Side-chain edits in a nanobody against an archaeal DUF3860 protein

A lone cysteine lies in a strand of the target, an archaeal DUF3860 domain-containing protein, at a site that extends to its acidic C-terminal tail. The binder is a nanobody (VHH). All structures and binding outcomes here come from computation, not measurement.

Target: MRKRWTEERRLQRMHADWIVGYLRTNGPKTTREIIEAMKQNDLPVQAHILSRALRKSPFVTCIDKIIIEGQQQSVWAFDVDDTSENQ

Starting design: QVQLQESGGGLEQAGDSLRLSCAASGLISRTSRMGWFRQAPGKEREFVAYINWRTGITYYTNSVKGRFTISRDNAKNTVYLQMNSLKPEDTAVYYCARARSRKLVSAREQYAYWGQGTQVTVSS

Predicted starting complex, target first:
């Protein structure tokens, strides 16, 4: 049980780091695009797990929501809070 | 306060390129999140491009992806919109503005300190 919890946490951290690096390099992407990119890099992930990880990351922001093929998609970007730009 | 002035508009033929400039004056550290919008006659002002120069993030409406590039010159406090492969559908008054937020950056309501605009006209 404890070994499984530790490995789960390690994999989650690896996925989070990969996502931040991917967005930093490739610019803004939808949740669907991130899932596809992770799949192509042997890091398969379920959409709801990815969405929670993206919301928890201090290094990514949901910068937009757009309609693609009748479905709303969140657009995620490497974008950190800038206190001098807050209103 | 921040003041923005667009320049570089003009009359072009389809397929031509044009670069717009948006010069910012005032407190420069407050201009890191900027956007370009455009308004064609009889239409609403629509999102074109967004930049956060601190993170380097750029983001575009689908109809201009691959043709337009937003960029910034830190030394001149100027944001640019390079428009390649112009189409008649790109004809509009182009405006720059400062984003109030990192969220919903395609929504014009998230922008303030609008410039006065520069006309771009593309003939077929």
């Amino acid at each position: 049980m404890r070994k499984r919890w530790t490995e789960e946490r390690r994999l989650q951290r690896m996925h989070a780091d990969w996502i931040v690096g991917y967005l930093r390099t490739n610019g803004p992407k939808t949740t669907r695009e991130i899932i596809e990119a992770m799949k192509q890099n042997d890091l398969p992930v379920q959409a709801h797990i990815l969405s929670r990880a993206l919301r928890k990351s201090p290094f990514v922001t949901c910068i937009d929501k757009i309609i693609i093929e009748g479905q709303q998609q969140s657009v995620w970007a490497f974008d950190v809070d800038d206190t001098s730009e807050n209103q | 306060q921040v003041q923005l002035q667009e320049s570089g508009g003009g009359l072009e033929q389809a397929g031509d390129s044009l670069r717009l400039s948006c010069a910012a004056s005032g407190l420069i550290s407050r201009t890191s999140r900027m956007g370009w919008f455009r308004q064609a006659p009889g239409k609403e002002r629509e999102f074109v491009a967004y930049i956060n120069w601190r993170t380097g993030i750029t983001y575009y409406t689908n109809s201009v992806k691959g043709r337009f590039t937003i960029s910034r010159d830190n030394a001149k406090n100027t944001v640019y919109l390079q428009m390649n492969s112009l189409k008649p559908e790109d004809t509009a008054v182009y405006y720059c503005a400062r984003a109030r937020s990192r969220k919903l950056v395609s929504a014009r309501e998230q922008y303030a300190y609008w410039g006065q605009g520069t006309q771009v006209t593309v003939s077929s």

Numbering is sequential along each chain, not an antibody scheme. Edited positions belong to the binder and their contact partners to the target. Each variant is built on and compared with the current lead, initially the starting design.

L104N replaces a CDR3 leucine whose backbone hydrogen-bonds to that of target I63. Relative to the current lead, it is predicted to disfavor complex formation. No reliable pose emerges. Asparagine retains the backbone groups, so its smaller, polar side chain may support the loop less well.

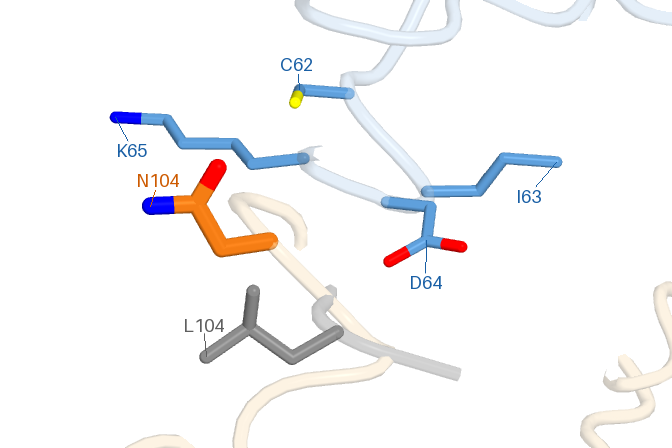
L104N beside target C62, I63, D64 and K65, with the old side chain gray, the new one orange and target residues blue. In every panel, a dashed line is a polar contact in that particular model; the text goes by what most predictions agree on, which may be fewer bonds.

S106K replaces a CDR3 serine that hydrogen-bonds to target D64. With it, the modelled complex seems far more loosely bound, and its pose is uncertain. Lysine complements the charge of D64, but may be too long to reproduce the close hydroxyl contact.

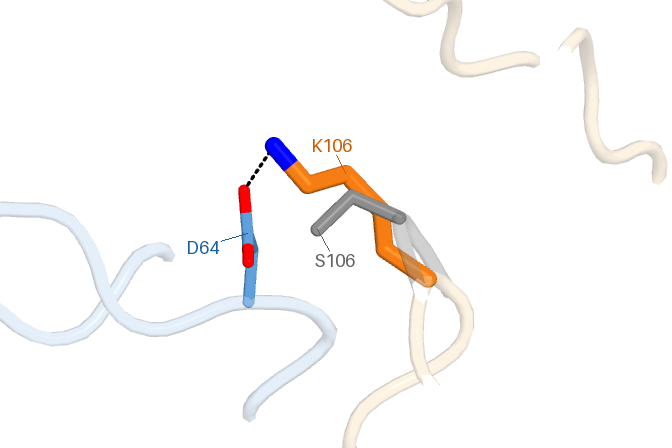
S106K beside target D64.

R100Y+R102W changes two CDR3 arginines. R100 has no steady partner, whereas R102 hydrogen-bonds to target T61 and the D79 backbone and forms a salt bridge with D81. The predicted effect on binding is strongly detrimental. The complex cannot be placed with confidence; added bulk and lost positive charge are both plausible causes.

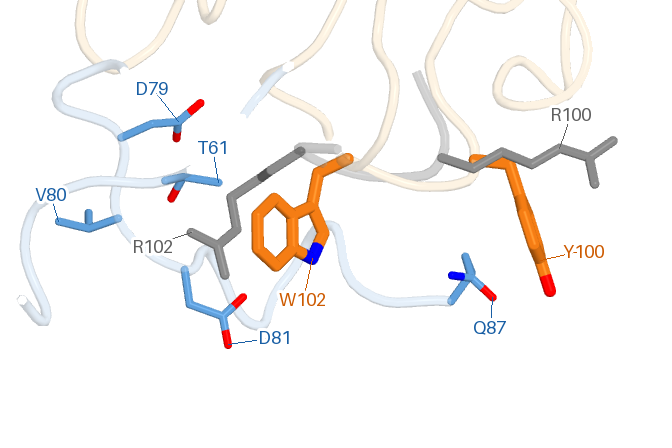
R100Y+R102W laid onto the earlier pose, near target T61, D79, V80 and D81.

S32K+Y50Q alters a CDR1 serine hydrogen-bonded to target E85 and a CDR2 tyrosine that grazes D79. The model says the pair greatly weakens the interface. No dependable pose remains, and neither edit can be singled out.

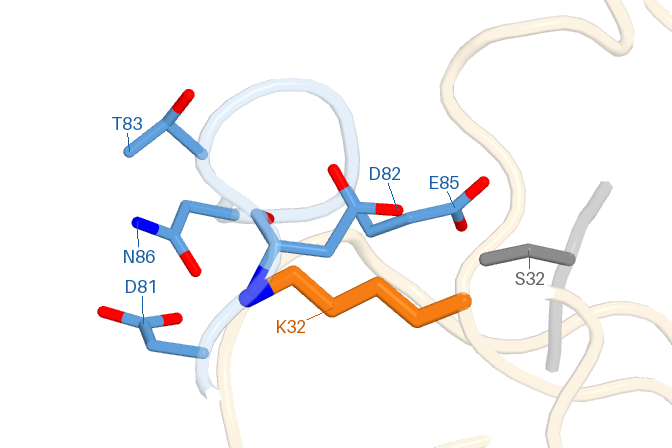
S32K laid onto the earlier pose, near target D81, D82, E85 and N86.

S29E+R98S changes CDR1 and CDR3 residues that only brush target E85. The target is expected to be bound about as well as by the current lead, which stays. Neither new residue makes steady contact, and binder S32 and R54 lose their bonds to E85 and D82, respectively. These tail contacts appear dispensable.

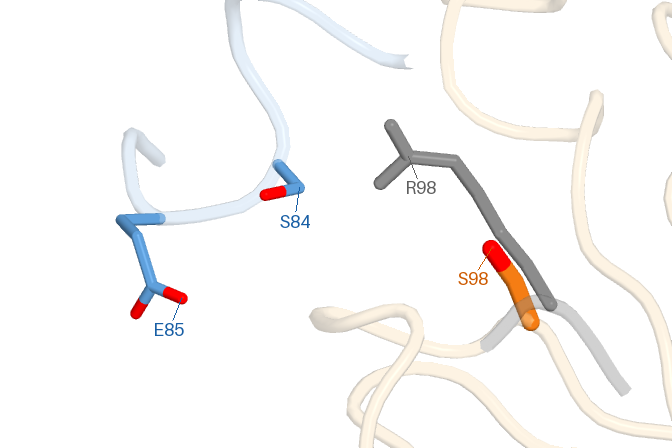
R98S near target S84 and E85.

T55V replaces a CDR2 threonine resting against target F78 and D79. It is predicted to favor complex formation, and the variant becomes the current lead. V55 still packs against D79, while binder I57 eases away from A77 and F78. The contacts do not explain the gain, though a methyl may be cheaper to bury here than a hydroxyl.

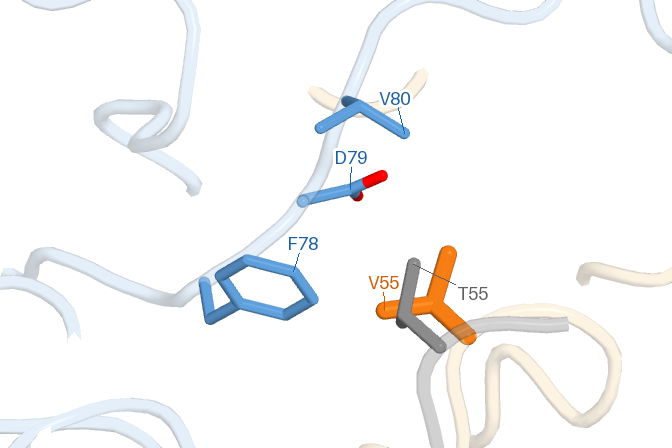
T55V beside target F78, D79 and V80.

R33K+S106R replaces a CDR1 arginine salt-bridged to target E85 and the serine bonded to D64. The modelled complex seems more loosely bound. R106 forms a salt bridge with D64, but K33 only skims E85, and binder R54 loses a bridge to that glutamate. The new ion pair apparently fails to offset the other changes.

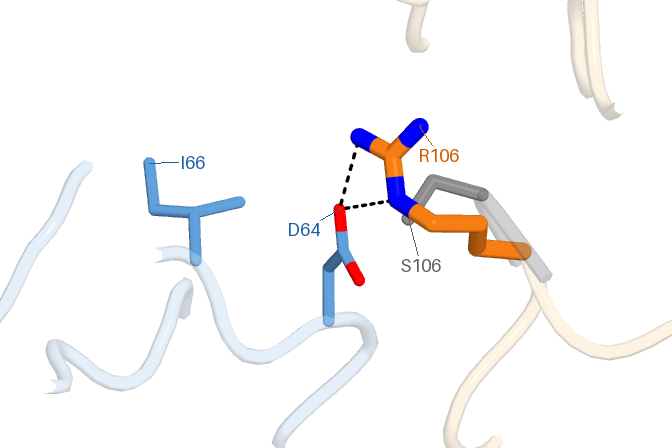
S106R beside target D64 and I66.

R102D+V105H changes the arginine now bridging target D79 and D81, and a CDR3 valine that packs on I63 and pairs with its backbone. The computed effect on binding is strongly detrimental. H105 keeps the valine's contacts, but D102 finds no stable partner, binder L104 loses its backbone bond, and binder R33 moves from E85 to D79. Repulsion between D102 and the target's aspartates is a likely, though not isolated, cause.

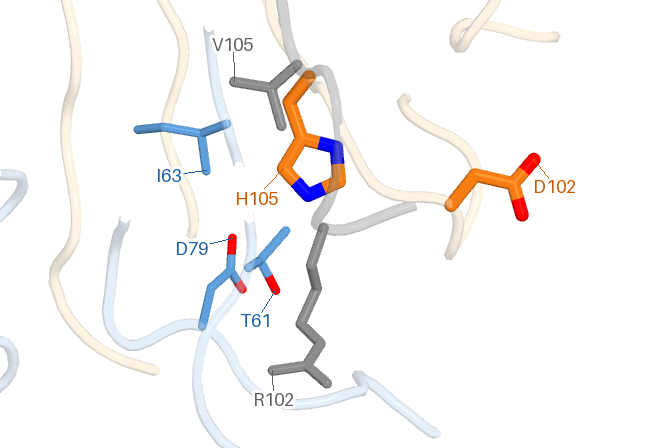
R102D+V105H near target T61, I63 and D79, with the old binder laid onto the new pose.

I57V shortens a CDR2 isoleucine in marginal contact with target A77, F78 and D79. The model says it leaves the interface about as strong, and it is not carried forward. V57 settles against P28 and A77, while binder R102 loses its bond to the D79 backbone. The extra carbon seems to contribute little.

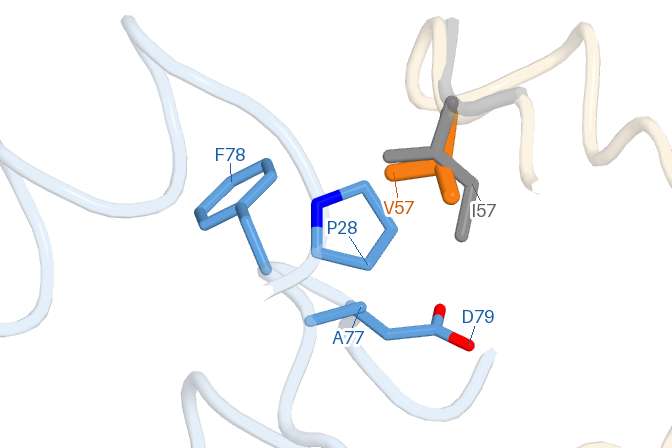
I57V beside target P28, A77, F78 and D79.

S32K+R102S replaces the serine bonded to target E85 and the arginine engaging T61, D79 and D81. The target is predicted to be bound about as well as by the current lead, which is retained. S102 merely grazes I63, but K32 forms a salt bridge with D82 and binder L104 gains packing on D64. These contacts may compensate for the arginine, and lysine at 32 is evidently tolerable in some settings.

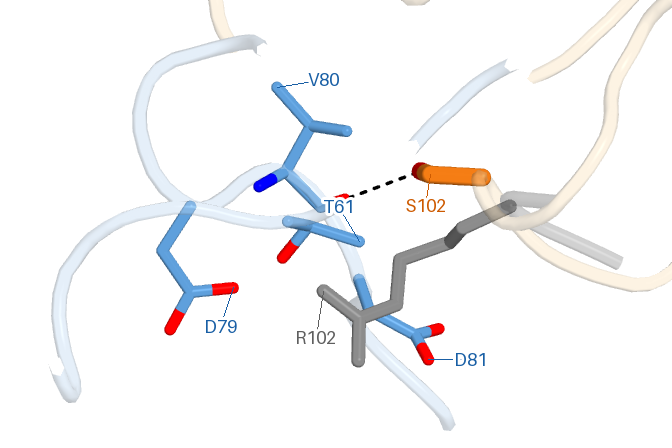
R102S near target T61, D79, V80 and D81.

V105P+A107L changes the valine paired with target I63 and a CDR3 alanine with no steady contact. The pair is predicted to favor complex formation, and the variant becomes the current lead. P105, lacking an amide hydrogen, gives up the backbone bond but still packs on I63; L107 has no regular partner. Binder R33 gains bonds to D79 and the V80 backbone, and binder R102 reaches the P58 backbone while losing a T61 hydrogen bond and its D79 salt bridge. Proline may stiffen the loop usefully, although the edits are not separated.

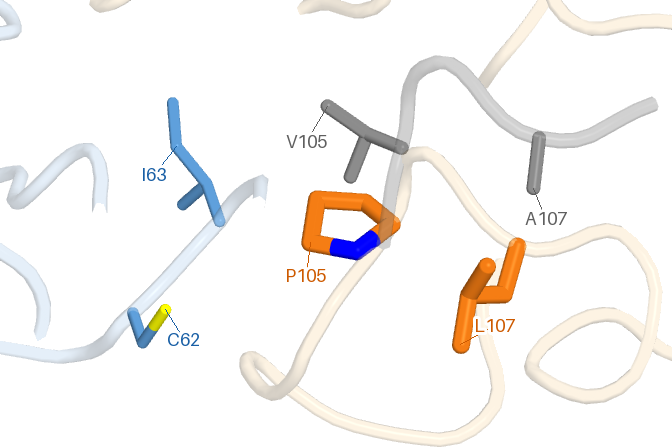
V105P+A107L near target C62 and I63.

Y59R replaces a CDR2 tyrosine that lies against target P28, I63, D64 and V75 and hydrogen-bonds to D64. The modelled complex seems much more loosely bound. R59 keeps the I63 packing and bonds to the F78 backbone, but loses the other contacts, and binder R33 shifts from D79 to D81. A flexible, charged chain probably covers this largely nonpolar patch less well than a ring.

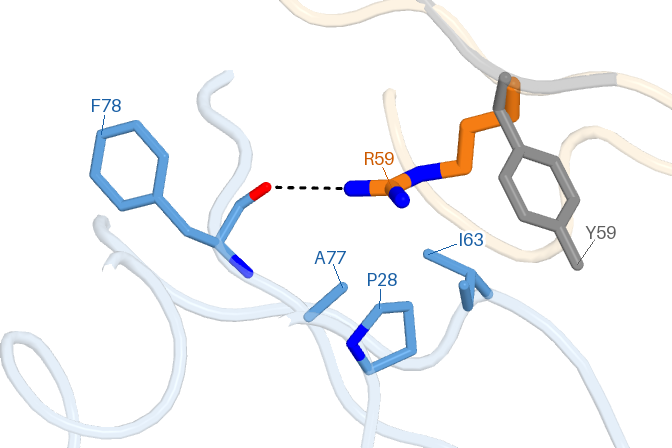
Y59R near target P28, I63, A77 and F78, with the old binder laid onto the new pose.

L104I+S106R alters residues whose backbones now pair with target C62 and I63, respectively, and which both touch D64. The predicted effect on binding is strongly detrimental, with no trustworthy pose. Branching close to the backbone at 104 could disturb the pairing, and a long basic residue at 106 again accompanies a loss.

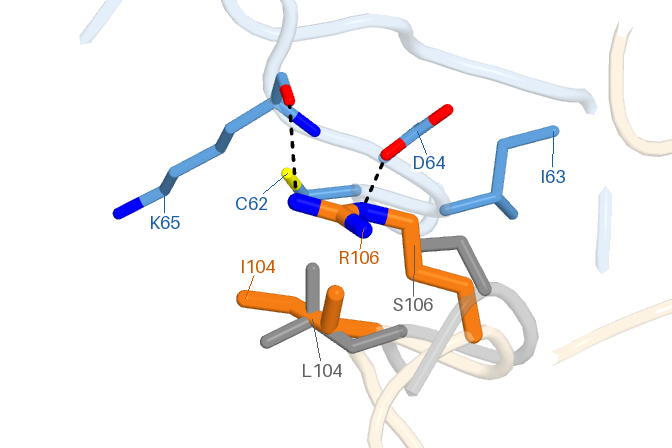
L104I+S106R beside target C62, I63, D64 and K65.

T31N+I57V changes a CDR1 threonine without a steady partner and the isoleucine now resting on target P28. The model says the pair strengthens the interface, and the variant becomes the current lead. N31 lightly touches E85 and N86, and V57 skims P28, A77 and F78. I57V alone was neutral on an earlier lead, hinting at a role for N31, but such faint contacts do not explain the gain.

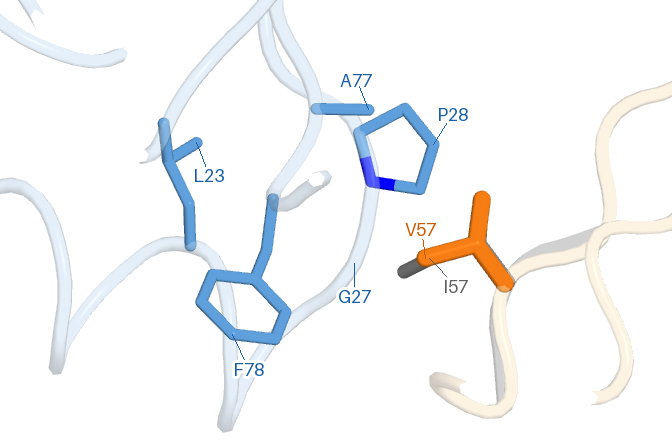
I57V near target P28, A77 and F78.

I28V+R102H changes a CDR1 isoleucine with no steady contact and the arginine now bonded to the backbone of target P58, V60 and D79. The target is expected to be bound far less well than by the current lead. V28 remains unengaged. H102 keeps a backbone bond to T61 and packs on T61 and D81, but loses the bonds to P58, V60 and D79, probably for lack of reach.

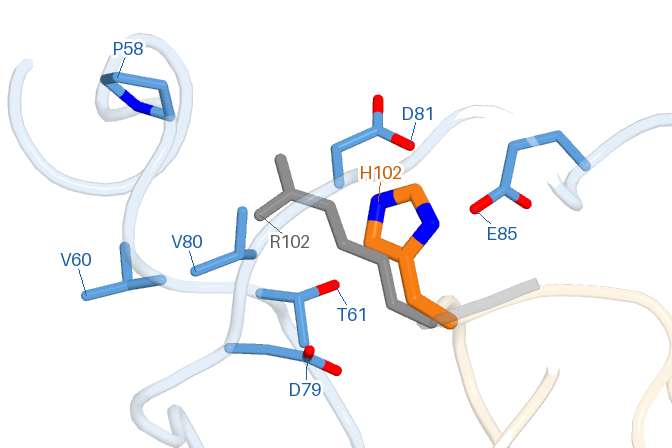
R102H near target P58, V60, T61, D79 and D81.

S32N+A99L changes the serine, now only brushing target E85, and a CDR3 alanine without a stable partner. The pair is predicted to disfavor complex formation strongly. Neither new residue engages the target steadily, so the contacts leave the loss unexplained; the larger side chains may disturb the binder's own loops.

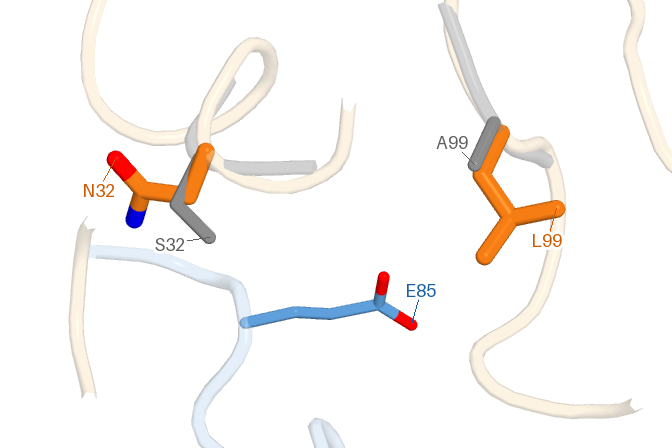
S32N+A99L near target E85.

R33Q+L104W replaces the arginine bound to target D79, E85 and the V80 backbone, and the leucine lying on C62 and D64. The modelled complex seems far more loosely bound and has no well-defined pose. Glutamine cannot form salt bridges, and tryptophan may crowd the strand; either could be responsible.

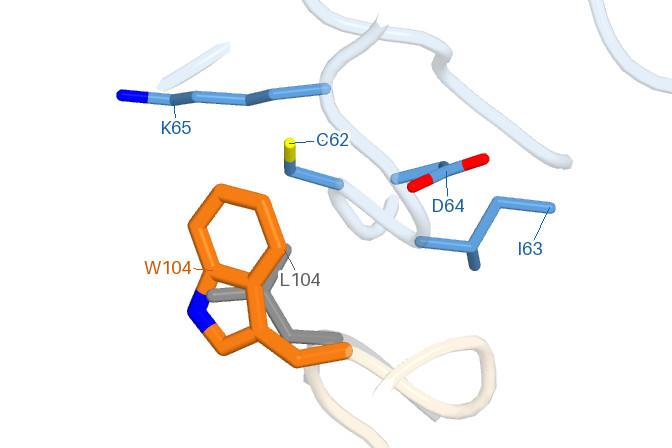
L104W beside target C62, I63, D64 and K65.

R33H+Y59V changes the same arginine and the tyrosine covering target P28, I63, D64 and V75. The computed effect on binding is strongly detrimental. The pose is again uncertain. Both replacements are shorter, and probably surrender the salt bridges and aromatic packing together.

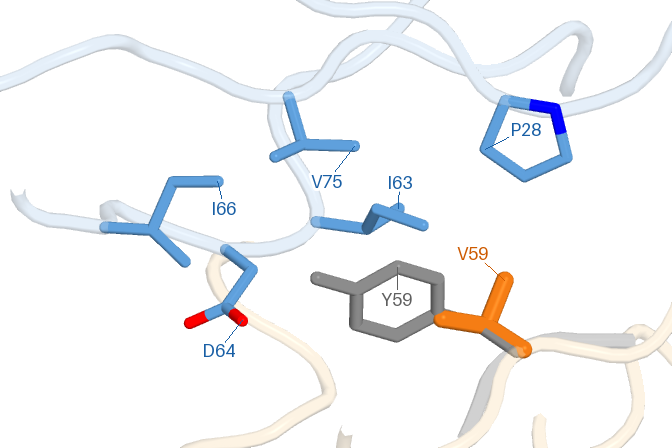
Y59V laid onto the earlier pose, near target P28, I63, D64 and V75.

V55T+L104F restores threonine where valine now packs on target F78, and replaces the leucine paired with C62. The model says the pair weakens the interface. T55 still touches F78, while F104 keeps the leucine's contacts and adds K65. The loss despite added contact fits the earlier preference for valine at 55, though F104 may contribute.

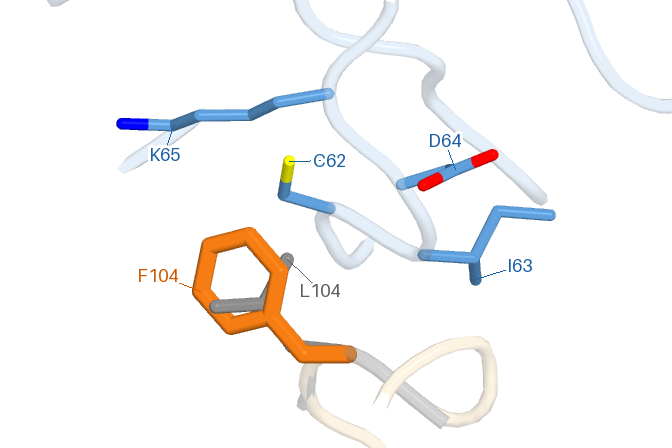
L104F beside target C62, I63, D64 and K65.

The best design carries T31N+T55V+I57V+V105P+A107L. It is predicted to bind far better than the starting design, with a confidently modelled interface.

Final design: QVQLQESGGGLEQAGDSLRLSCAASGLISRNSRMGWFRQAPGKEREFVAYINWRVGVTYYTNSVKGRFTISRDNAKNTVYLQMNSLKPEDTAVYYCARARSRKLPSLREQYAYWGQGTQVTVSS

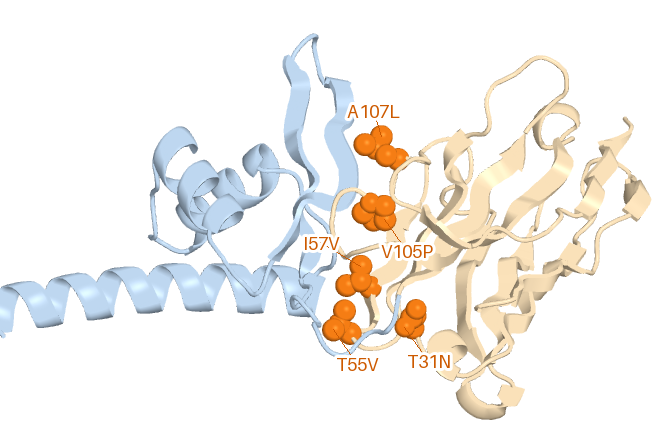
The whole final complex, with the target pale blue, the binder pale orange and side chains that differ from the start as orange spheres.

The predictions favor a binder whose CDR3 pairs with the target strand at C62 and I63, with leucine at 104, proline at 105 against I63, and a small hydroxyl side chain at 106 for D64. In CDR2, they favor tyrosine at 59 over the P28, I63 and V75 patch, and nonpolar valine at 55 beside F78. Binder N52 and R54 add polar contacts to target D79 and D82.

The acidic stretch from target D79 to E85 appears best served by arginines at binder positions 33 and 102, which also reach backbone groups, although serine at 102 is tolerated alongside K32 on an earlier lead. The predictions argue against long basic residues at 106, a polar residue at 104, and loss of the ring at 59. Less firmly, because the edits come in pairs, they disfavor replacing R33, placing acidic or aromatic residues at 102, and enlarging L104.